# Side-chain edits at a nanobody interface with a Holliday junction resolvase

This site on the Holliday junction resolvase from Nitrososphaerota poses a problem of mixed chemistry. Acidic and basic side chains lie among a tryptophan, a threonine and exposed loop backbone, next to a polar helix. A binder has to accommodate both signs of charge while making up for the water it displaces from polar groups.

Target sequence: MSYKRGRRLEYEVRDLFASRGWLVVRAAGSKPVDLVCIKGGQAVLVECKYNDRPSHEELEKLSEVSRVSGAKVLLAVRPKYGRLRILDPWTREEYALL

Starting nanobody (VHH, 122 residues): QVQLVESGGGVVQAGGSLRLSCAASGSGFTLEAMAWYRQAPGNVRRLVAAIALKSGRTNYEDSVRGRFTISRDNAENTVSLQMNSLKPEDTAIYYCNVRYQRSPGGPIYFSWGQGTQVTVSS

Here is the predicted structure of the unmutated complex.
């Protein structure tokens, strides 16, 4: 996976959330996650993955991030051939961005 | 505040079956998701199966897909893990995990069970 594809995905996801009225901050060094999205007093933390699934270690890290922040953590996945999906990282239930 | 009671672990021969159960008790919460994790000696704890409690959407680790089935009983706040065609590699402590909220739009909380041992003999 190239650095350029991952960065493009982050911008794509940022633009998606912004188009739906979220304020979006890209985290320096992708810590704790790639994007922090804020709307109406709610925060959602988004990790982006191009054509890949999070490892077991990454899932544990995302669990800790959610536990500490109290915020919902989502996985934005773009497969090599297919559309961007916003998922719950654990159940893989698709999140409807309204 | 959410208390988890796990049951169903034990010793079984390879090829056998076990059914794990996890019941969530307490009040003042709404369950979002429940999951089973496992930890083999000397290894990190790994997600085995998860279920979104409202939609029923499930997700499985590749090594258990087709052999394990996670299911829910929302009336009893219980999830089960049916484990078929067990292999020695499935030997681990299995932990129930729940993700919940105390109010709509509020903070996300997690709770873990104490773990139940599954041992698969060859």
């Amino acid at each position: 996976m190239s650095y350029k594809r991952g960065r493009r995905l982050e911008y794509e996801v940022r633009d998606l959330f912004a188009s739906r009225g979220w304020l979006v901050v890209r985290a320096a060094g992708s810590k704790p996650v790639d994007l922090v999205c804020i709307k109406g007093g709610q925060a959602v933390l988004v990790e982006c993955k191009y054509n890949d699934r999070p490892s077991h270690e990454e899932l544990e890290k995302l669990s800790e991030v959610s536990r500490v922040s109290g915020a919902k953590v989502l996985l934005a996945v773009r497969p090599k051939y297919g559309r961007l999906r916003i998922l719950d990282p654990w159940t893989r239930e698709e999140y409807a961005l309204l | 505040q959410v208390q988890l009671v796990e049951s169903g672990g034990g010793v079984v021969q390879a090829g056998g079956s076990l059914r794990l159960s996890c019941a969530a008790s307490g009040s003042g919460f709404t369950l979002e998701a429940m999951a089973w994790y496992r930890q083999a000696p000397g290894n990190v704890r790994r997600l085995v199966a998860a279920i979104a409690l409202k939609s029923g959407r499930t997700n499985y680790e590749d090594s258990v897909r087709g052999r394990f089935t996670i299911s829910r009983d929302n009336a009893e706040n219980t999830v089960s893990l049916q484990m078929n065609s067990l292999k020695p590699e499935d030997t681990a402590i299995y932990y129930c995990n729940v993700r919940y909220q105390r109010s709509p739009g509020g903070p996300i909380y997690f709770s873990w069970g104490q773990g139940t041992q599954v041992t698969v003999s060859s």

All structures and effects described here come from computational prediction rather than measurement, and real binding may differ. Residues are numbered sequentially along each chain, not by an antibody scheme. Each round edits the best design so far, called the parent, and is compared with it.

## The CDR2 edge and the charged contacts

Round 1 makes the edit Arg57→His in CDR2, and with it the parent is predicted to be outperformed as a binder. The binder's Arg57 rests against target Glu93 but also lies close to the positive charge of target Arg85. Histidine keeps the Glu93 contact and adds a hydrogen bond to the backbone of target Arg92, while binder Ala52 loses its contact with Glu93. A shorter, mostly neutral side chain probably helps by easing repulsion, and the new bond may contribute. His57 is carried forward.

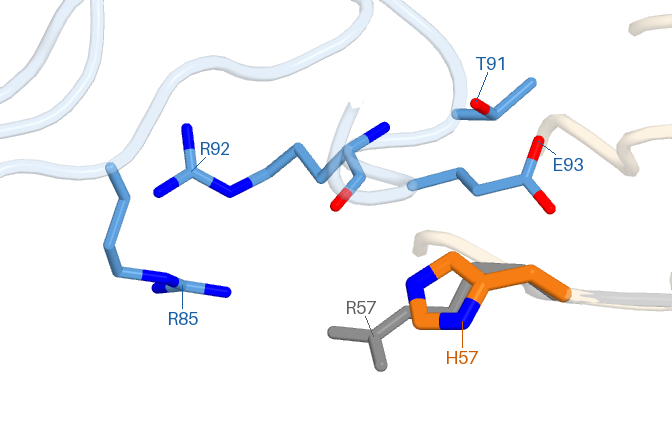
Arg57→His, with the old side chain in gray, the new one in orange, and target Arg85, Thr91, Arg92 and Glu93 in blue. Dashes in these pictures mark polar contacts in a single prediction; the text goes by what most predictions agree on, which may be fewer bonds.

Round 2 tests Arg99→Met in CDR3, and predicted affinity falls far below the parent's. The binder's Arg99 forms a salt bridge with target Asp88, whereas the methionine variant cannot be placed reliably on the target. Methionine is long and flexible but uncharged, which suggests that the missing charge pair is the cause. Arg99 stays.

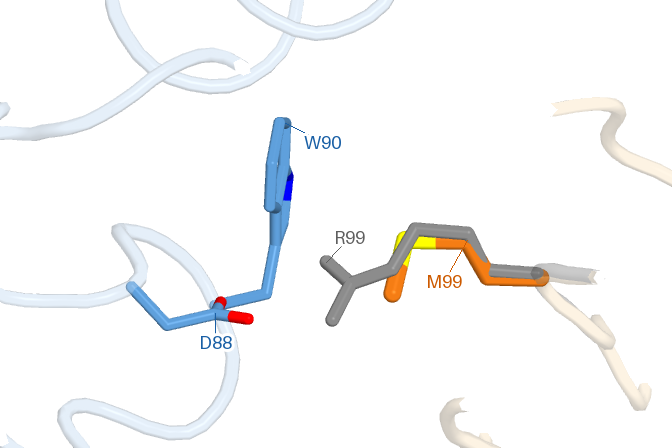
Arg99→Met, with the variant laid onto the parent's pose beside target Asp88 and Trp90.

Carrying Leu53→Met + Gly106→Gln in round 3, the modelled complex appears more stable than the parent's. Binder position 53, in CDR2, has no consistent target contact with either side chain. Position 106, in CDR3, only grazes target Gly70 before and after. The contacts do not explain the gain, and neither edit can be credited alone. Both join His57 in the new parent.

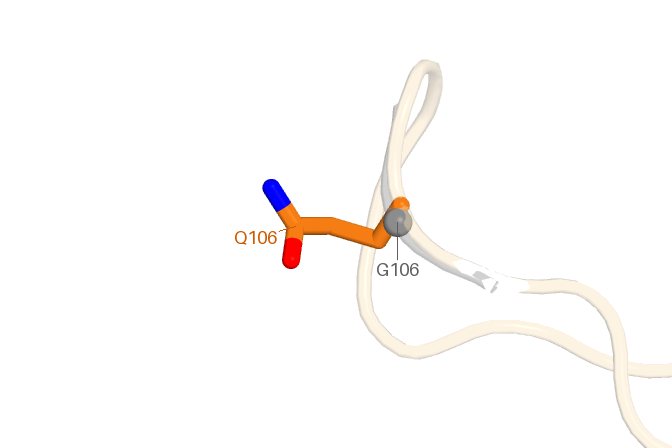
Gly106→Gln, with no target residue close enough to be drawn.

If Glu32→Asp is made in CDR1, as in round 4, the variant is expected to match the parent as a binder. Both acids form a salt bridge with target Lys72, so this pairing seems to tolerate a side chain shorter by one methylene group. Binder Arg99 also comes near the like charge of Lys72, with no evident net cost. The parent keeps Glu32.

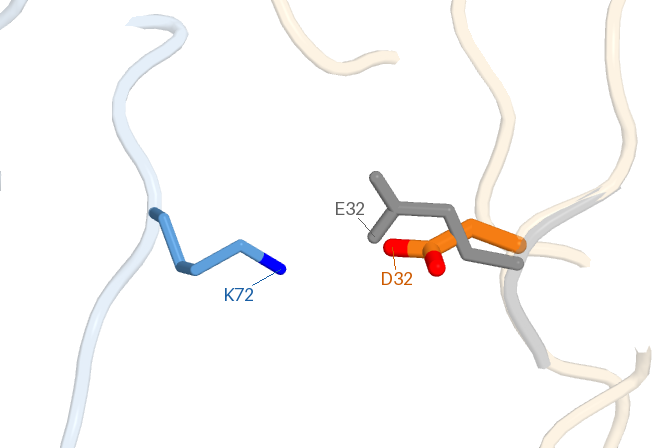
Glu32→Asp beside target Lys72.

## CDR3 and CDR2 against the target loops

Round 5 introduces Ile108→Pro in CDR3, and computed affinity is greatly diminished. In the parent, Ile108 lies against target Gly70 and Lys72, and its main chain forms a hydrogen bond with that of Gly70. Proline loses this bond and only brushes target Ser66 and Gly70. Binder Pro107 now meets Gly70, but the salt bridge from binder Glu32 to target Lys72 disappears, as does the contact of binder Phe110 with target Arg67.

Isoleucine probably helps seat the loop in a way that supports these other contacts. Proline, with its constrained ring and no amide hydrogen, is a poor substitute where backbones pair. The edit is dropped.

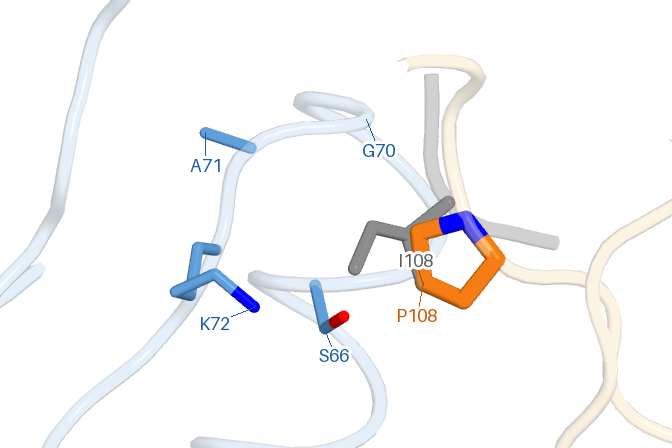
Ile108→Pro among target Ser66, Gly70, Ala71 and Lys72.

With Ser55→Lys in round 6, the predicted complex appears less stable than the parent's. This CDR2 serine forms a hydrogen bond with target Glu93. Lysine lies against the glutamate without forming a salt bridge, and a new contact between binder His57 and target Arg92 does not make up the difference. A short, well-placed hydroxyl seems to be worth more here than an opposite charge on a long chain. Ser55 is kept.

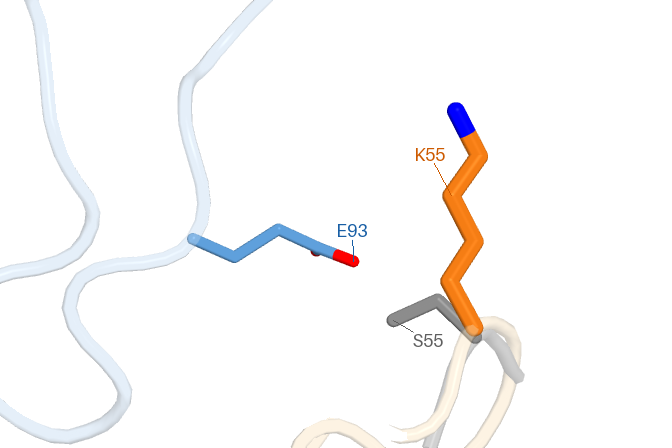
Ser55→Lys beside target Glu93.

Round 7 tries Arg99→Ile, which leaves the parent as by far the better predicted binder. No dependable binding arrangement emerges, and isoleucine cannot replace the salt bridge to target Asp88. A flexible and a branched hydrophobic residue have now fared alike, strengthening the inference that this position needs arginine's charged group. The parent is unchanged.

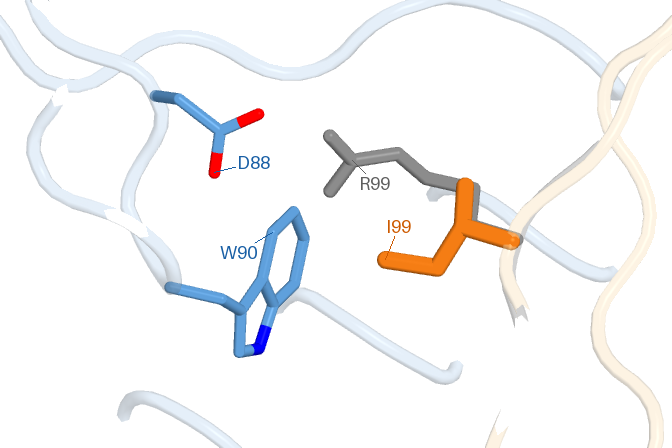
Arg99→Ile, superimposed on the parent's pose near target Asp88 and Trp90.

For Ile51→Pro + Ile108→Val in round 8, predicted affinity drops sharply from the parent's. Binder Ile51, in CDR2, has only a marginal contact with target Thr91, while Ile108 supplies the backbone bond to target Gly70. The variant has no trustworthy placement from which to read new contacts. Proline could distort the strand leading into the CDR2 loop, but this round alone cannot separate the two edits. Neither is kept.

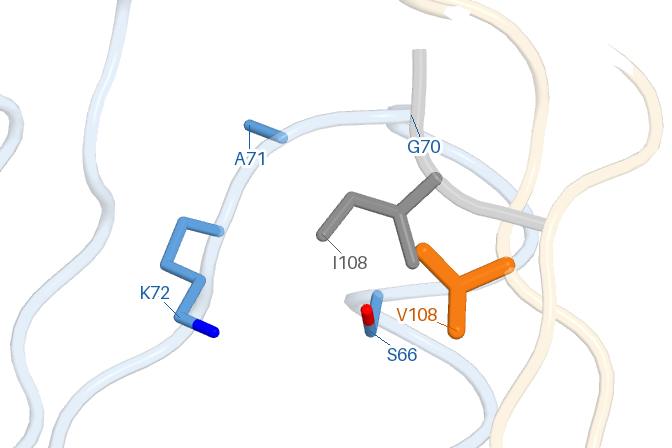
Ile108→Val with target Ser66, Gly70, Ala71 and Lys72.

## Around target Thr91 and Gly70

Carrying Ala33→Val + Tyr109→Arg in round 9, the modelled complex appears about as stable as the parent's. In CDR1, the larger valine turns a glancing contact with target Thr91 into closer packing. In CDR3, neither residue at position 109 engages the target steadily. Binder Arg99 again approaches the like charge of target Lys72. The added packing brings no net benefit, although opposing effects could be hidden within the pair. The parent stands.

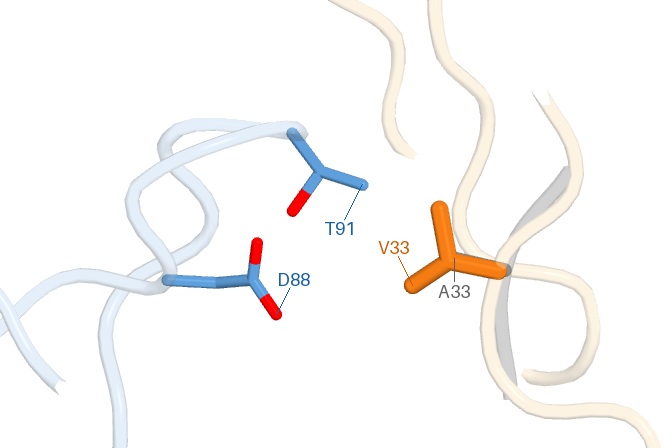
Ala33→Val near target Asp88 and Thr91.

Round 10 combines Thr58→Ala + Ile108→Val, and the variant is expected to bind about as well as the parent. Binder position 58, in CDR2, just reaches target Thr91 with either side chain. Val108 gives up isoleucine's packing against target Gly70 and Lys72 but preserves the backbone bond to Gly70, suggesting that the bond matters more than the packing. Because valine is tolerated here, Pro51 becomes the likelier cause of the loss in round 8. Neither edit is carried forward.

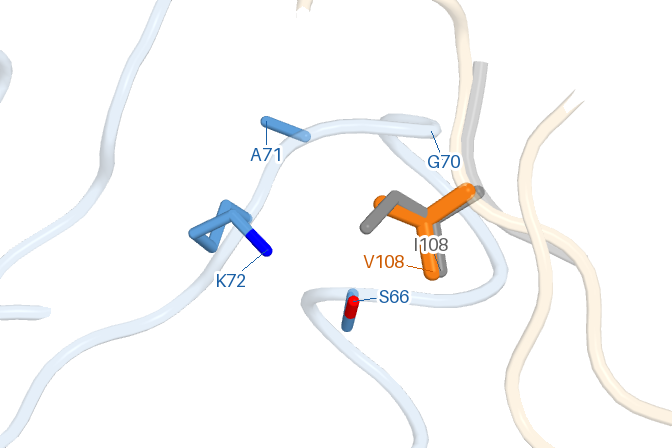
Ile108→Val facing target Ser66, Gly70, Ala71 and Lys72.

In round 11, Ile108→Ser lowers predicted affinity relative to the parent. Serine makes only slight contact with target Ser66, and the backbone bond to target Gly70 is gone. As with proline, binder Pro107 meets Gly70, while binder Glu32 and Phe110 lose target Lys72 and Arg67, respectively. Phe110 also replaces binder Leu47 against target Trp90.

Serine has an ordinary backbone amide, so that group is evidently not enough to secure the bond. A branched aliphatic side chain, as in isoleucine or valine, probably holds the main chain in a suitable shape. Ile108 remains.

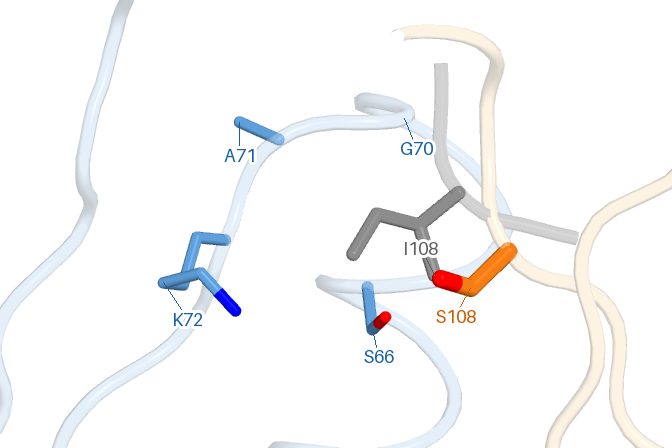
Ile108→Ser among target Ser66, Gly70, Ala71 and Lys72.

With Thr58→Asn in round 12, the computed complex appears about as stable as the parent's. Asparagine, like threonine and alanine, merely skims target Thr91. The side chain at binder position 58 seems to contribute little to the interface, and threonine is retained.

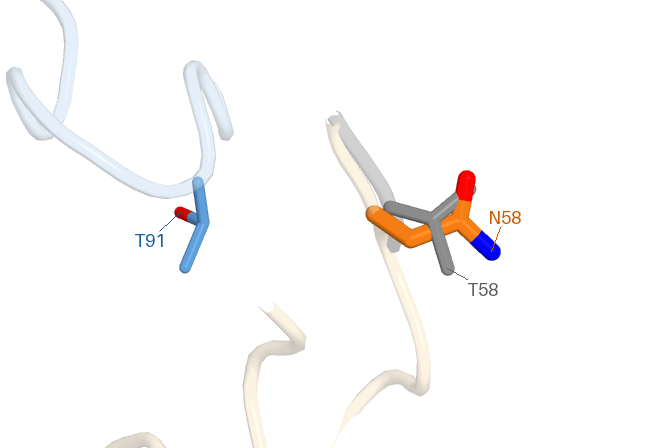
Thr58→Asn beside target Thr91.

## The CDR2 face and the CDR3 loop

Round 13 makes Asn59→Asp in CDR2, and the parent is predicted to be much the better binder. Binder Asn59 forms a hydrogen bond with the backbone of target Trp90 and sits against Thr91 and Arg92. Aspartate stays against Arg92 and gains a salt bridge to it, but loses the other two contacts, and the binder shifts on the target. Binder Phe110 picks up target Ser63 and Trp90, and binder Trp112 meets target His56. Meanwhile, binder Glu32 loses its bridge to target Lys72, and binder Arg46 and Leu47 no longer pack against target His56 and Trp90, respectively.

The two side chains are nearly the same shape, but a carboxylate cannot donate a hydrogen bond as the amide can. The amide probably fixes the alignment of the interface in a way that the new charge pair does not. Asn59 stays.

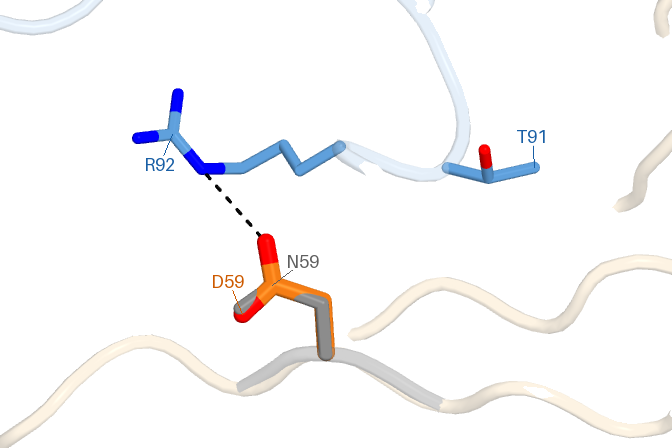
Asn59→Asp near target Thr91 and Arg92, with the parent laid onto the new pose.

Round 14 tests Ile51→Lys, and expected affinity is diminished versus the parent. Both residues make only faint contact with target Thr91, so the contacts do not account for the loss. This position usually faces the core of a nanobody, and a hydrophobic residue may support CDR2 in a way that neither lysine nor proline can. The edit is discarded.

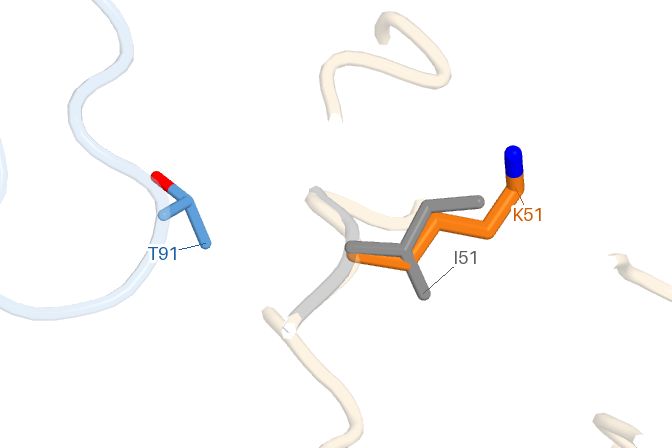
Ile51→Lys beside target Thr91.

Carrying Ala52→Asn in round 15, the modelled complex appears far less stable than the parent's. This CDR2 alanine fits against target Thr91, whereas the variant finds no reliable position on the target. A likely reading is that the space suits a methyl group and cannot take a larger, polar amide. Ala52 is kept.

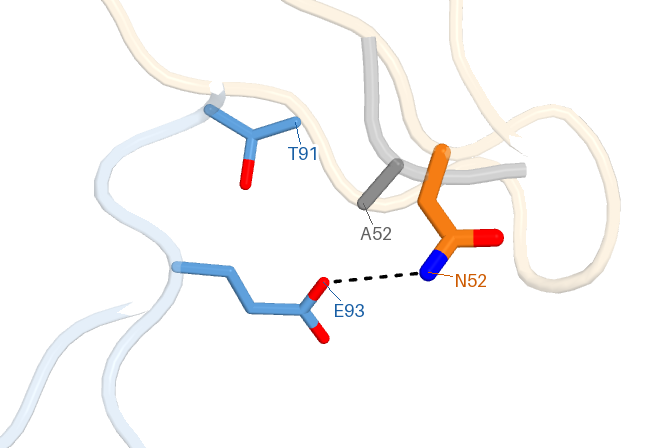
Ala52→Asn near target Thr91 and Glu93.

If Ser55→Tyr + Pro107→Tyr are made together, as in round 16, the parent is expected to bind far better than the variant. The edits replace the serine that bonds to target Glu93 and a CDR3 proline that lightly touches target Gly70. The resulting complex is too uncertain to show new contacts. Either aromatic ring might crowd the interface, and losing proline might loosen the loop, but the cause cannot be assigned. Neither edit is adopted.

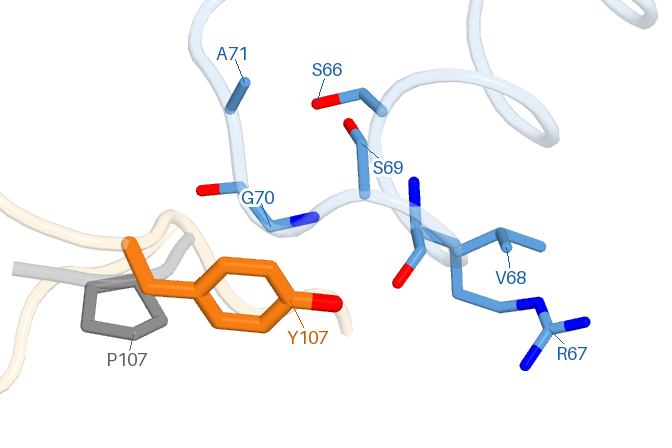
Pro107→Tyr, with the variant laid onto the parent's pose along target Ser66 through Ala71.

For Arg99→Asp + Ile108→Phe in round 17, predicted affinity is far below the parent's, again without a credible bound arrangement. The first edit puts an acid where the parent pairs with target Asp88, and the second puts a bulky ring where isoleucine fits against target Gly70 and Lys72. The earlier edits at position 99 suggest that losing arginine would be enough, so the effect of phenylalanine remains unknown. Both edits are dropped.

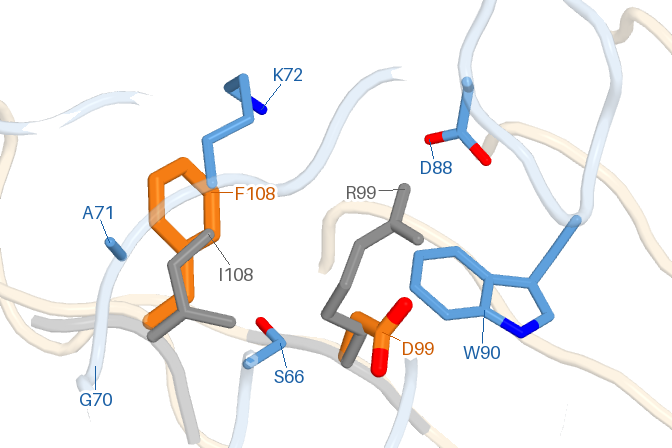
Arg99→Asp + Ile108→Phe, superimposed on the parent's pose with target Ser66, Gly70, Ala71, Lys72, Asp88 and Trp90.

## The interface as a whole

The best design overall is the one from round 3, which carries Leu53→Met + Arg57→His + Gly106→Gln. It is predicted to bind better than the starting nanobody, and its interface is modelled with confidence.

Final sequence: QVQLVESGGGVVQAGGSLRLSCAASGSGFTLEAMAWYRQAPGNVRRLVAAIAMKSGHTNYEDSVRGRFTISRDNAENTVSLQMNSLKPEDTAIYYCNVRYQRSPGQPIYFSWGQGTQVTVSS

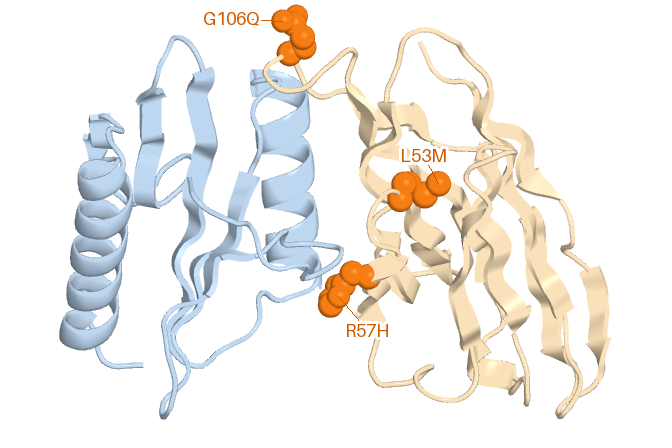
The whole final complex, with the target in pale blue, the binder in pale orange and the side chains that differ from the start as orange spheres.

The predictions favor a binder that pairs with the target's loop backbone as well as its charges. In CDR3, this means arginine at position 99 for target Asp88, and isoleucine, or apparently valine, at 108 to maintain the backbone bond to target Gly70. In CDR2, it means asparagine at 59 for the backbone of target Trp90, a small alanine at 52 against target Thr91, and serine at 55 for target Glu93. Histidine is preferred to arginine at 57, probably because it avoids repulsion from target Arg85, since its hydrogen bond to target Arg92 is absent from the final model. In CDR1, either acid at 32 serves target Lys72.

Binder Arg46, Leu47, Ala50 and Phe110 add contacts with the target's helix and the region around its Trp90, but their preferences are untested. Binder Met53 and Gln106 are favored as a pair for no visible reason, and position 58 accepts both alternatives tried. The predictions argue against removing the charge at 99, placing proline or serine at 108, enlarging Ala52 to asparagine, or giving up the hydrophobic Ile51. They also disfavor trading the neutral hydrogen-bonding side chains at 55 and 59 for charged ones, even when the new charge complements a nearby target residue.